# Replacements in a nanobody against the Helicobacter HP0268 domain-containing protein

Target, the HP0268 domain-containing protein: MKLVLAKNTRKSDAKSVELEDLYHEFSEDKRSIFYFAPTNAHKDMLKAVDFFKEKGHTAYLDEVRVSTDEKDFLYELHII

Starting nanobody, numbered sequentially rather than by an antibody scheme: QVQLVESGGGMVQPGGSLRLSCAASGFTLSNYPMSWVRRAPGKGPEWVSTILRPPSITSYADSVKGRFTISRDNAKNTLYLQMNSLKPEDTALYYCATLASRRRQGGAHWGQGTQVTVSS

A model of the two together, with the target as the first chain:
Amino acid sequence: MKLVLAKNTRKSDAKSVELEDLYHEFSEDKRSIFYFAPTNAHKDMLKAVDFFKEKGHTAYLDEVRVSTDEKDFLYELHII
Amino acid sequence: QVQLVESGGGMVQPGGSLRLSCAASGFTLSNYPMSWVRRAPGKGPEWVSTILRPPSITSYADSVKGRFTISRDNAKNTLYLQMNSLKPEDTALYYCATLASRRRQGGAHWGQGTQVTVSS
């Protein structure tokens, strides 16, 4: 499953990531907070939460505002 | 008690630079998305820039992209806005703010603002 990354991520210019690659970044690169574009379906974001839960982790999903426009948000996935 | 205090504003000629500071107390800046918002005379608020929790994704309004840089010093609990290549249309009262999250119950907090005036 591919998820669309937030615009202007510092790690890469890549537009999407597979869940398996995201798990690698979490486990190998020790990144615990990830940001995704609002164009991802909410159901797909919930599947990402379930993916990490199935691997034994706690995962929190939030919608964080990035401007004063309420339509301007990112998904924030925090994995512990 | 949450406080945000902006400083570093002033008068500057077009093409000049200023660095704004926002000192936070009562909370840890790096635990929240932080933004700069400005109000020009006779206008409503205009979003300028946001920095998210580490890994600190930054975003900018098109009107300031390439000229302004948002940053945070976690040790000083202070947010910054470096403004280069200033234009008269950047004249405004600048605020730092926390923006509300859908899952967090804390309300938005705003400082009192610092005035930036760009004129010949």
């Amino acid at each position: 499953m591919k998820l669309v990354l937030a615009k202007n991520t510092r790690k890469s210019d890549a537009k999407s990531v597979e869940l398996e690659d995201l798990y690698h970044e979490f486990s190998e690169d020790k990144r615990s907070i990830f940001y995704f574009a609002p164009t991802n379906a909410h159901k797909d974001m919930l599947k990402a939460v379930d993916f990490f839960k199935e691997k034994g982790h706690t995962a929190y999903l939030d919608e964080v505002r990035v401007s004063t426009d309420e339509k301007d948000f990112l998904y924030e996935l925090h994995i512990i | 008690q949450v406080q945000l205090v902006e400083s570093g504003g002033g008068m500057v000629q077009p093409g000049g630079s200023l660095r704004l500071s926002c000192a936070a107390s009562g909370f840890t800046l790096s635990n929240y998305p932080m933004s700069w918002v400005r109000r020009a005379p006779g206008k409503g608020p205009e979003w300028v820039s946001t920095i998210l929790r580490p890994p600190s994704i930054t975003s900018y309004a098109d009107s300031v992209k390439g000229r302004f840089t948002i940053s945070r010093d976690n040790a000083k609990n202070t947010l910054y806005l470096q403004m280069n290549s200033l234009k008269p249309e950047d004249t405004a009262l600048y605020y730092c703010a926390t923006l509300a999250s859908r899952r967090r119950q804390g309300g938005a907090h705003w400082g009192q603002g610092t005035q930036v005036t760009v004129s010949s």

All structures and binding outcomes described here were computed, not measured.

## R to N at position 53 and S to N at position 56

With asparagine at both CDR2 positions, the variant ranked lower than the starting design, which remained the lead. Binder R53 had formed a salt bridge with target E76 and a backbone hydrogen bond to target Y35, while S56 had no stable partner. The variant could not be placed reliably. Losing the charge was a plausible cause, although the replacements were not separated.

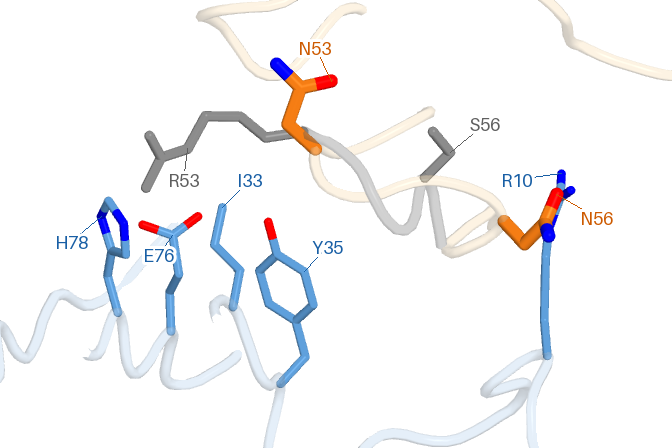
R to N at 53 and S to N at 56, overlaid on the earlier pose near target Y35 and E76, with old side chains gray, new ones orange and target residues blue. Each close-up shows one of several predicted models, with close polar atoms joined by dashes; a bond that most other predictions lack is treated as absent in the text.

## L to F at position 52

Phenylalanine at this CDR2 position ranked higher, and the variant became the current lead. Leucine had rested against target Y35, V64 and V66. The ring kept those contacts and also reached target R65 and L74. Fuller coverage of this largely hydrophobic patch apparently outweighed the packing lost by binder T50 and R103.

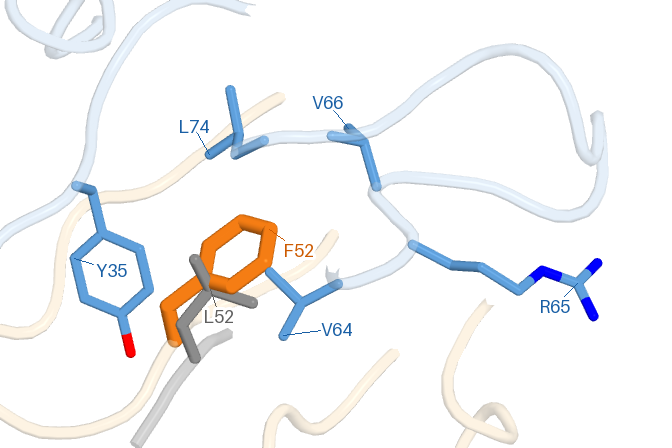
L to F at 52, with target Y35, V64, R65, V66 and L74.

## T to M at position 50

This CDR2 replacement was predicted to be very harmful and was dropped. Threonine had hydrogen-bonded to the backbone of target V66. Methionine is longer and has no hydroxyl, so a lost bond or crowding may explain why no dependable pose emerged.

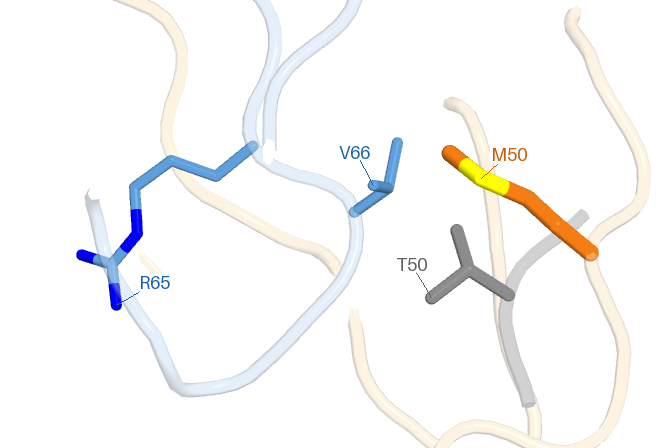
T to M at 50, beside target R65 and V66.

## F to L at position 52 and R to H at position 53

The pair ranked far lower than the current lead, and its binding geometry was uncertain. Restoring leucine presumably undid the earlier gain. Histidine, shorter than arginine and mostly neutral, probably added to the cost as a poor partner for target E76.

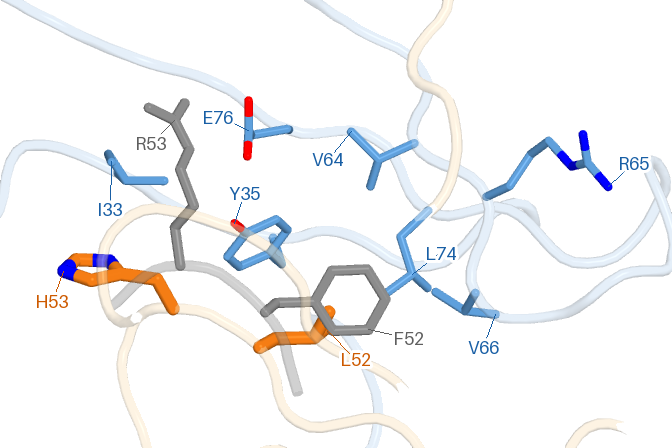
F to L at 52 and R to H at 53, with target Y35, V64, V66, L74 and E76.

## I to F at position 57 and R to D at position 102

Together these replacements lowered the ranking, and neither was kept. Binder I57 had touched target Y35. In CDR3, R102 had formed a salt bridge and a backbone hydrogen bond with target E63, lain against target F73 and bonded to the backbone of target E70. Aspartate might have repelled E63, but with no trustworthy pose, a cost from the bulkier F57 remained possible too.

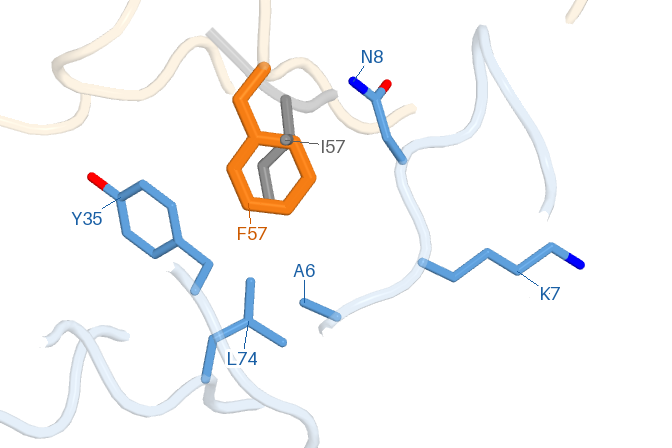
I to F at 57, near target A6, K7, N8, Y35 and L74.

## F to I at position 52

Isoleucine ranked far lower, so F52 stayed. The ring had spanned the target surface from Y35 to L74, whereas the variant had no well-defined placement. Hydrophobicity alone seemed insufficient: a smaller side chain branched near the backbone probably fitted this patch poorly.

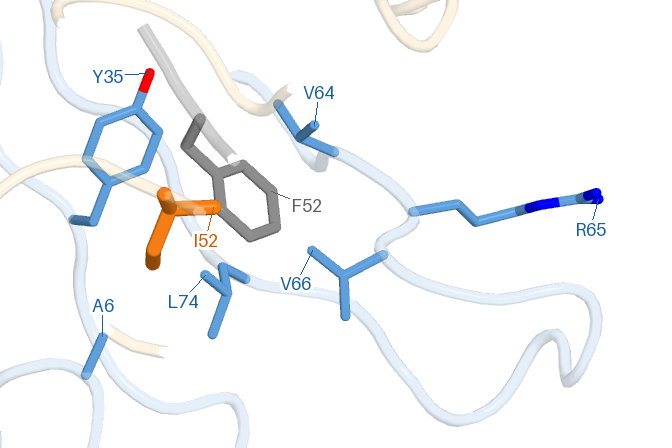
F to I at 52, among target Y35, V64, V66 and L74.

## P to D at position 55

Aspartate here was predicted to do considerable harm and was not retained. The CDR2 proline had nestled against target I33 and Y35. No reliable new contacts could be assigned, but a carboxylate would likely have been costly to strip of water beside these largely nonpolar residues.

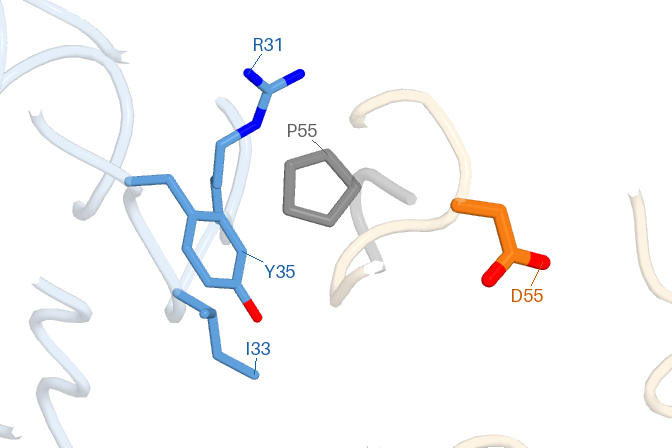
P to D at 55, overlaid on the earlier pose near target R31, I33 and Y35.

## A to E at position 100 and R to V at position 102

This CDR3 variant fell far below the current lead. Binder A100 had only grazed target R65, while R102 had engaged target E63, E70 and F73. The new pose was unresolved. Valine offers neither arginine's reach nor its charge, and glutamate brought negative charge toward an acidic region, so both may have contributed.

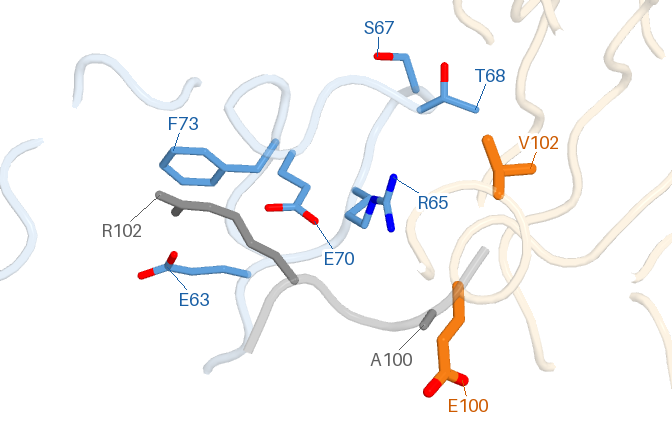
A to E at 100 and R to V at 102, overlaid on the earlier pose with target E63, R65, E70 and F73.

## R to Y at position 53 and S to H at position 101

A much lower ranking followed these replacements, and the lead was unchanged. Binder R53 had contacted target I33, Y35 and E76, and S101 had hydrogen-bonded to target D62 and the E63 backbone. Tyrosine could not preserve the salt bridge to E76, a likely penalty, though the variant gave no credible pose to confirm it.

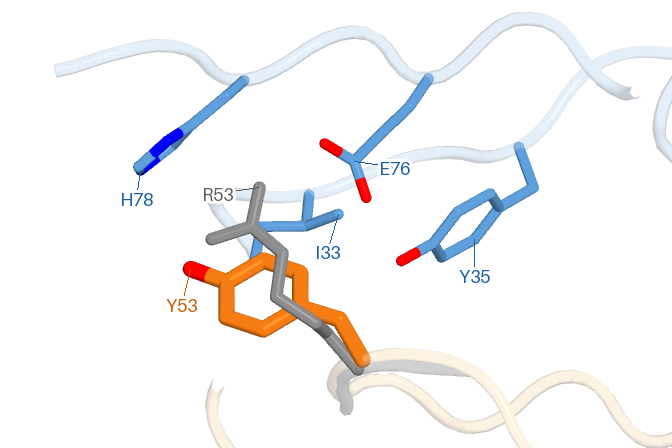
R to Y at 53, overlaid on the earlier pose with target I33, Y35, E76 and H78.

## P to D at position 55 and L to E at position 99

The doubly acidic variant ranked far lower and was discarded. Binder P55 had met target I33 and Y35, and L99 in CDR3 had leaned on target S67. Their successors could not be positioned with confidence. Since D55 alone had been predicted to be very harmful, the effect of E99 remained unknown.

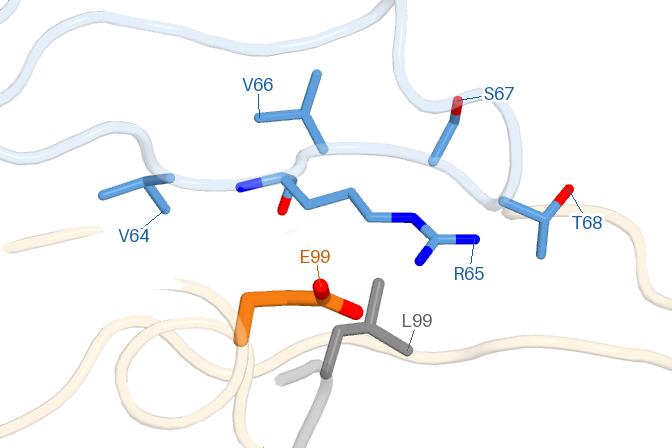
L to E at 99, alongside target V64 through T68.

## P to A at position 33 and S to Y at position 59

This variant ranked far higher and became the current lead, carrying both replacements forward. Binder S59 in CDR2 had scarcely reached target V66. Tyrosine lay against target V66 and L74 and hydrogen-bonded to the backbone of target K7, although contacts from binder P55 to target I33 and binder Y60 to target T9 disappeared.

A ring that covered nonpolar surface while offering a hydroxyl could have contributed to the gain. Binder position 33 in CDR1 had no persistent contact before or after, but an effect on loop shape could not be excluded, so the credit belonged to the pair.

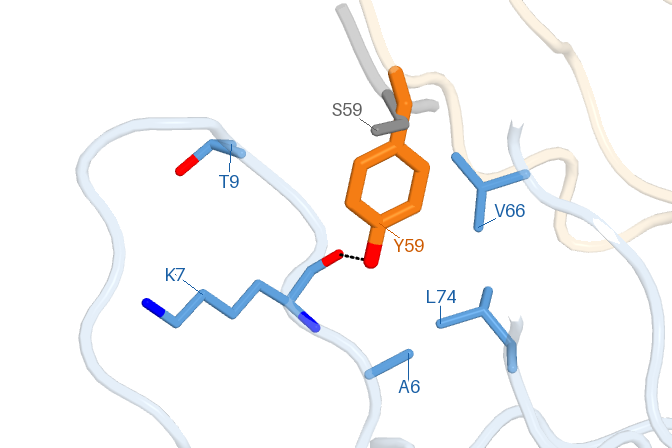
S to Y at 59, with target K7, T9, V66 and L74.

## P to A at position 55

Alanine was predicted to be harmless, ranking about level, and the lead kept proline. Position 55 lost its contact with target Y35, which binder P54 took up. Binder T58 gained a backbone hydrogen bond with target N8, while R53 lost its bond to Y35 and binder K65 approached the like-charged target K11. These shifts may have balanced out, suggesting that aspartate's earlier cost came from more than removing proline.

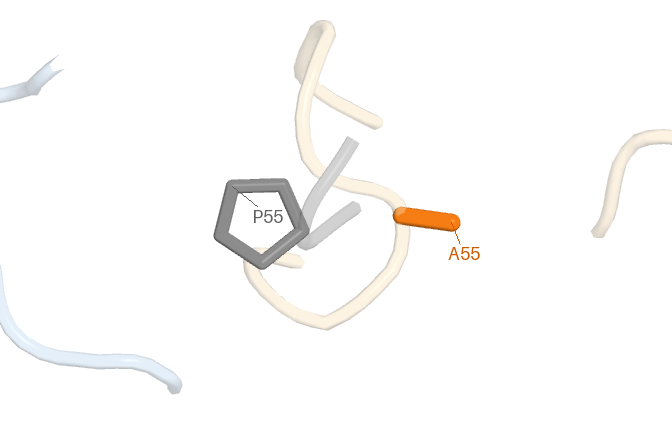
P to A at 55, with the old binder overlaid on the new pose and no target residue near enough to draw.

## A to E at position 100 and S to Y at position 101

The combination ranked lower and was set aside. Binder E100, like alanine, only brushed target R65 and gained no salt bridge. S101 had by now only skimmed target D62 through R65, whereas tyrosine settled against target V64. These contacts did not explain the decline.

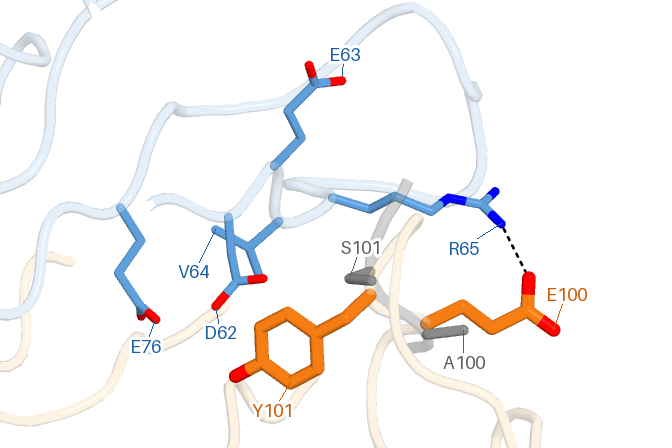
A to E at 100 and S to Y at 101, facing target D62, E63, V64 and R65.

## F to V at position 52 and L to D at position 99

This pair was predicted to be very harmful, and the current lead stood. Binder F52 had covered target Y35, V64, R65, V66 and L74, and binder L99 had touched target S67. The variant had no convincing placement. Valine, like isoleucine, was probably too small for the patch, although a charge at position 99 may also have mattered.

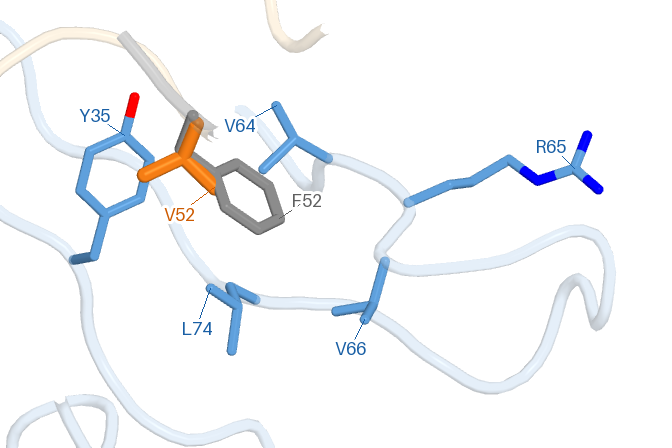
F to V at 52, overlaid on the earlier pose with target Y35, V64, R65, V66 and L74.

## A to G at position 100 and S to H at position 101

These replacements were predicted to be helpful, and both entered the current lead. Where contacts had been glancing, binder G100 made a backbone-to-backbone hydrogen bond with target R65, and H101 fitted against target D62, E63 and V64. Binder R102 also gained packing against target E70, and R104 a salt bridge with target D62.

Glycine's flexibility may have let CDR3 lie closer to the target strand, but neither replacement was tested alone. The result also hinted that binder Y53 had been the main liability when H101 first appeared.

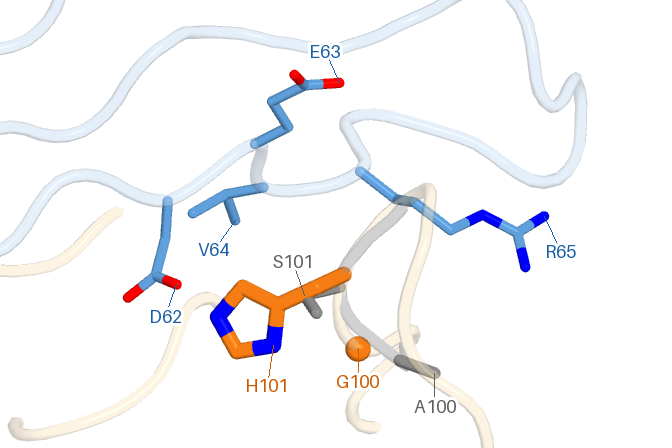
A to G at 100 and S to H at 101, with target D62, E63, V64 and R65.

## R to M at position 53 and R to K at position 104

The variant ranked lower, so both arginines stayed. Binder M53 kept the contact with target I33 and the backbone hydrogen bond to target Y35, and added packing against Y35, but lost the salt bridge with target E76. Binder K104 still paired with target D62. Elsewhere, binder P55 met target R31, and binder R102 no longer rested on target E70. The missing charge at 53 was a plausible cause, consistent with every other variant there, though never isolated.

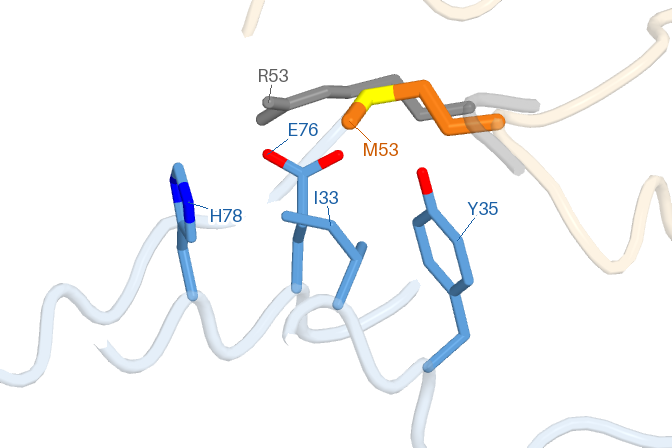
R to M at 53, with target I33, Y35, E76 and H78.

## The final design and what the target wants

The best design carried P to A at position 33, L to F at 52, S to Y at 59, A to G at 100 and S to H at 101. It ranked far higher than the starting nanobody, and its interface was predicted with confidence.

Final nanobody: QVQLVESGGGMVQPGGSLRLSCAASGFTLSNYAMSWVRRAPGKGPEWVSTIFRPPSITYYADSVKGRFTISRDNAKNTLYLQMNSLKPEDTALYYCATLGHRRRQGGAHWGQGTQVTVSS

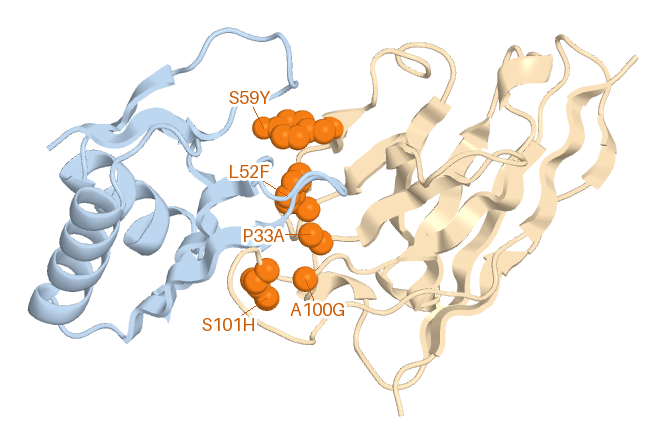
The whole final complex, with the target pale blue, the binder pale orange and side chains that differ from the start as orange spheres.

The predictions favored aromatic rings over the target's hydrophobic patch of Y35, V64, V66 and L74: phenylalanine at binder position 52, and tyrosine at 59, which also bonded to the target K7 backbone. Around them, binder W47 and the small, hydroxyl-bearing T50 hydrogen-bonded to the backbone of target V66, while binder I57 and L99 supplied nonpolar contacts.

They also favored positive charge opposite the target's acids, with binder R53 facing target E76, binder R102 and R103 facing target E63, and binder R104 facing target D62. Glycine at 100 together with histidine at 101 suited the target strand from D62 to R65.

The predictions argued against smaller aliphatic side chains at binder position 52, methionine at 50 and aspartate at 55. Variants that removed R53 or R102, or put acids in CDR3, also always ranked lower, although that evidence came only from paired replacements.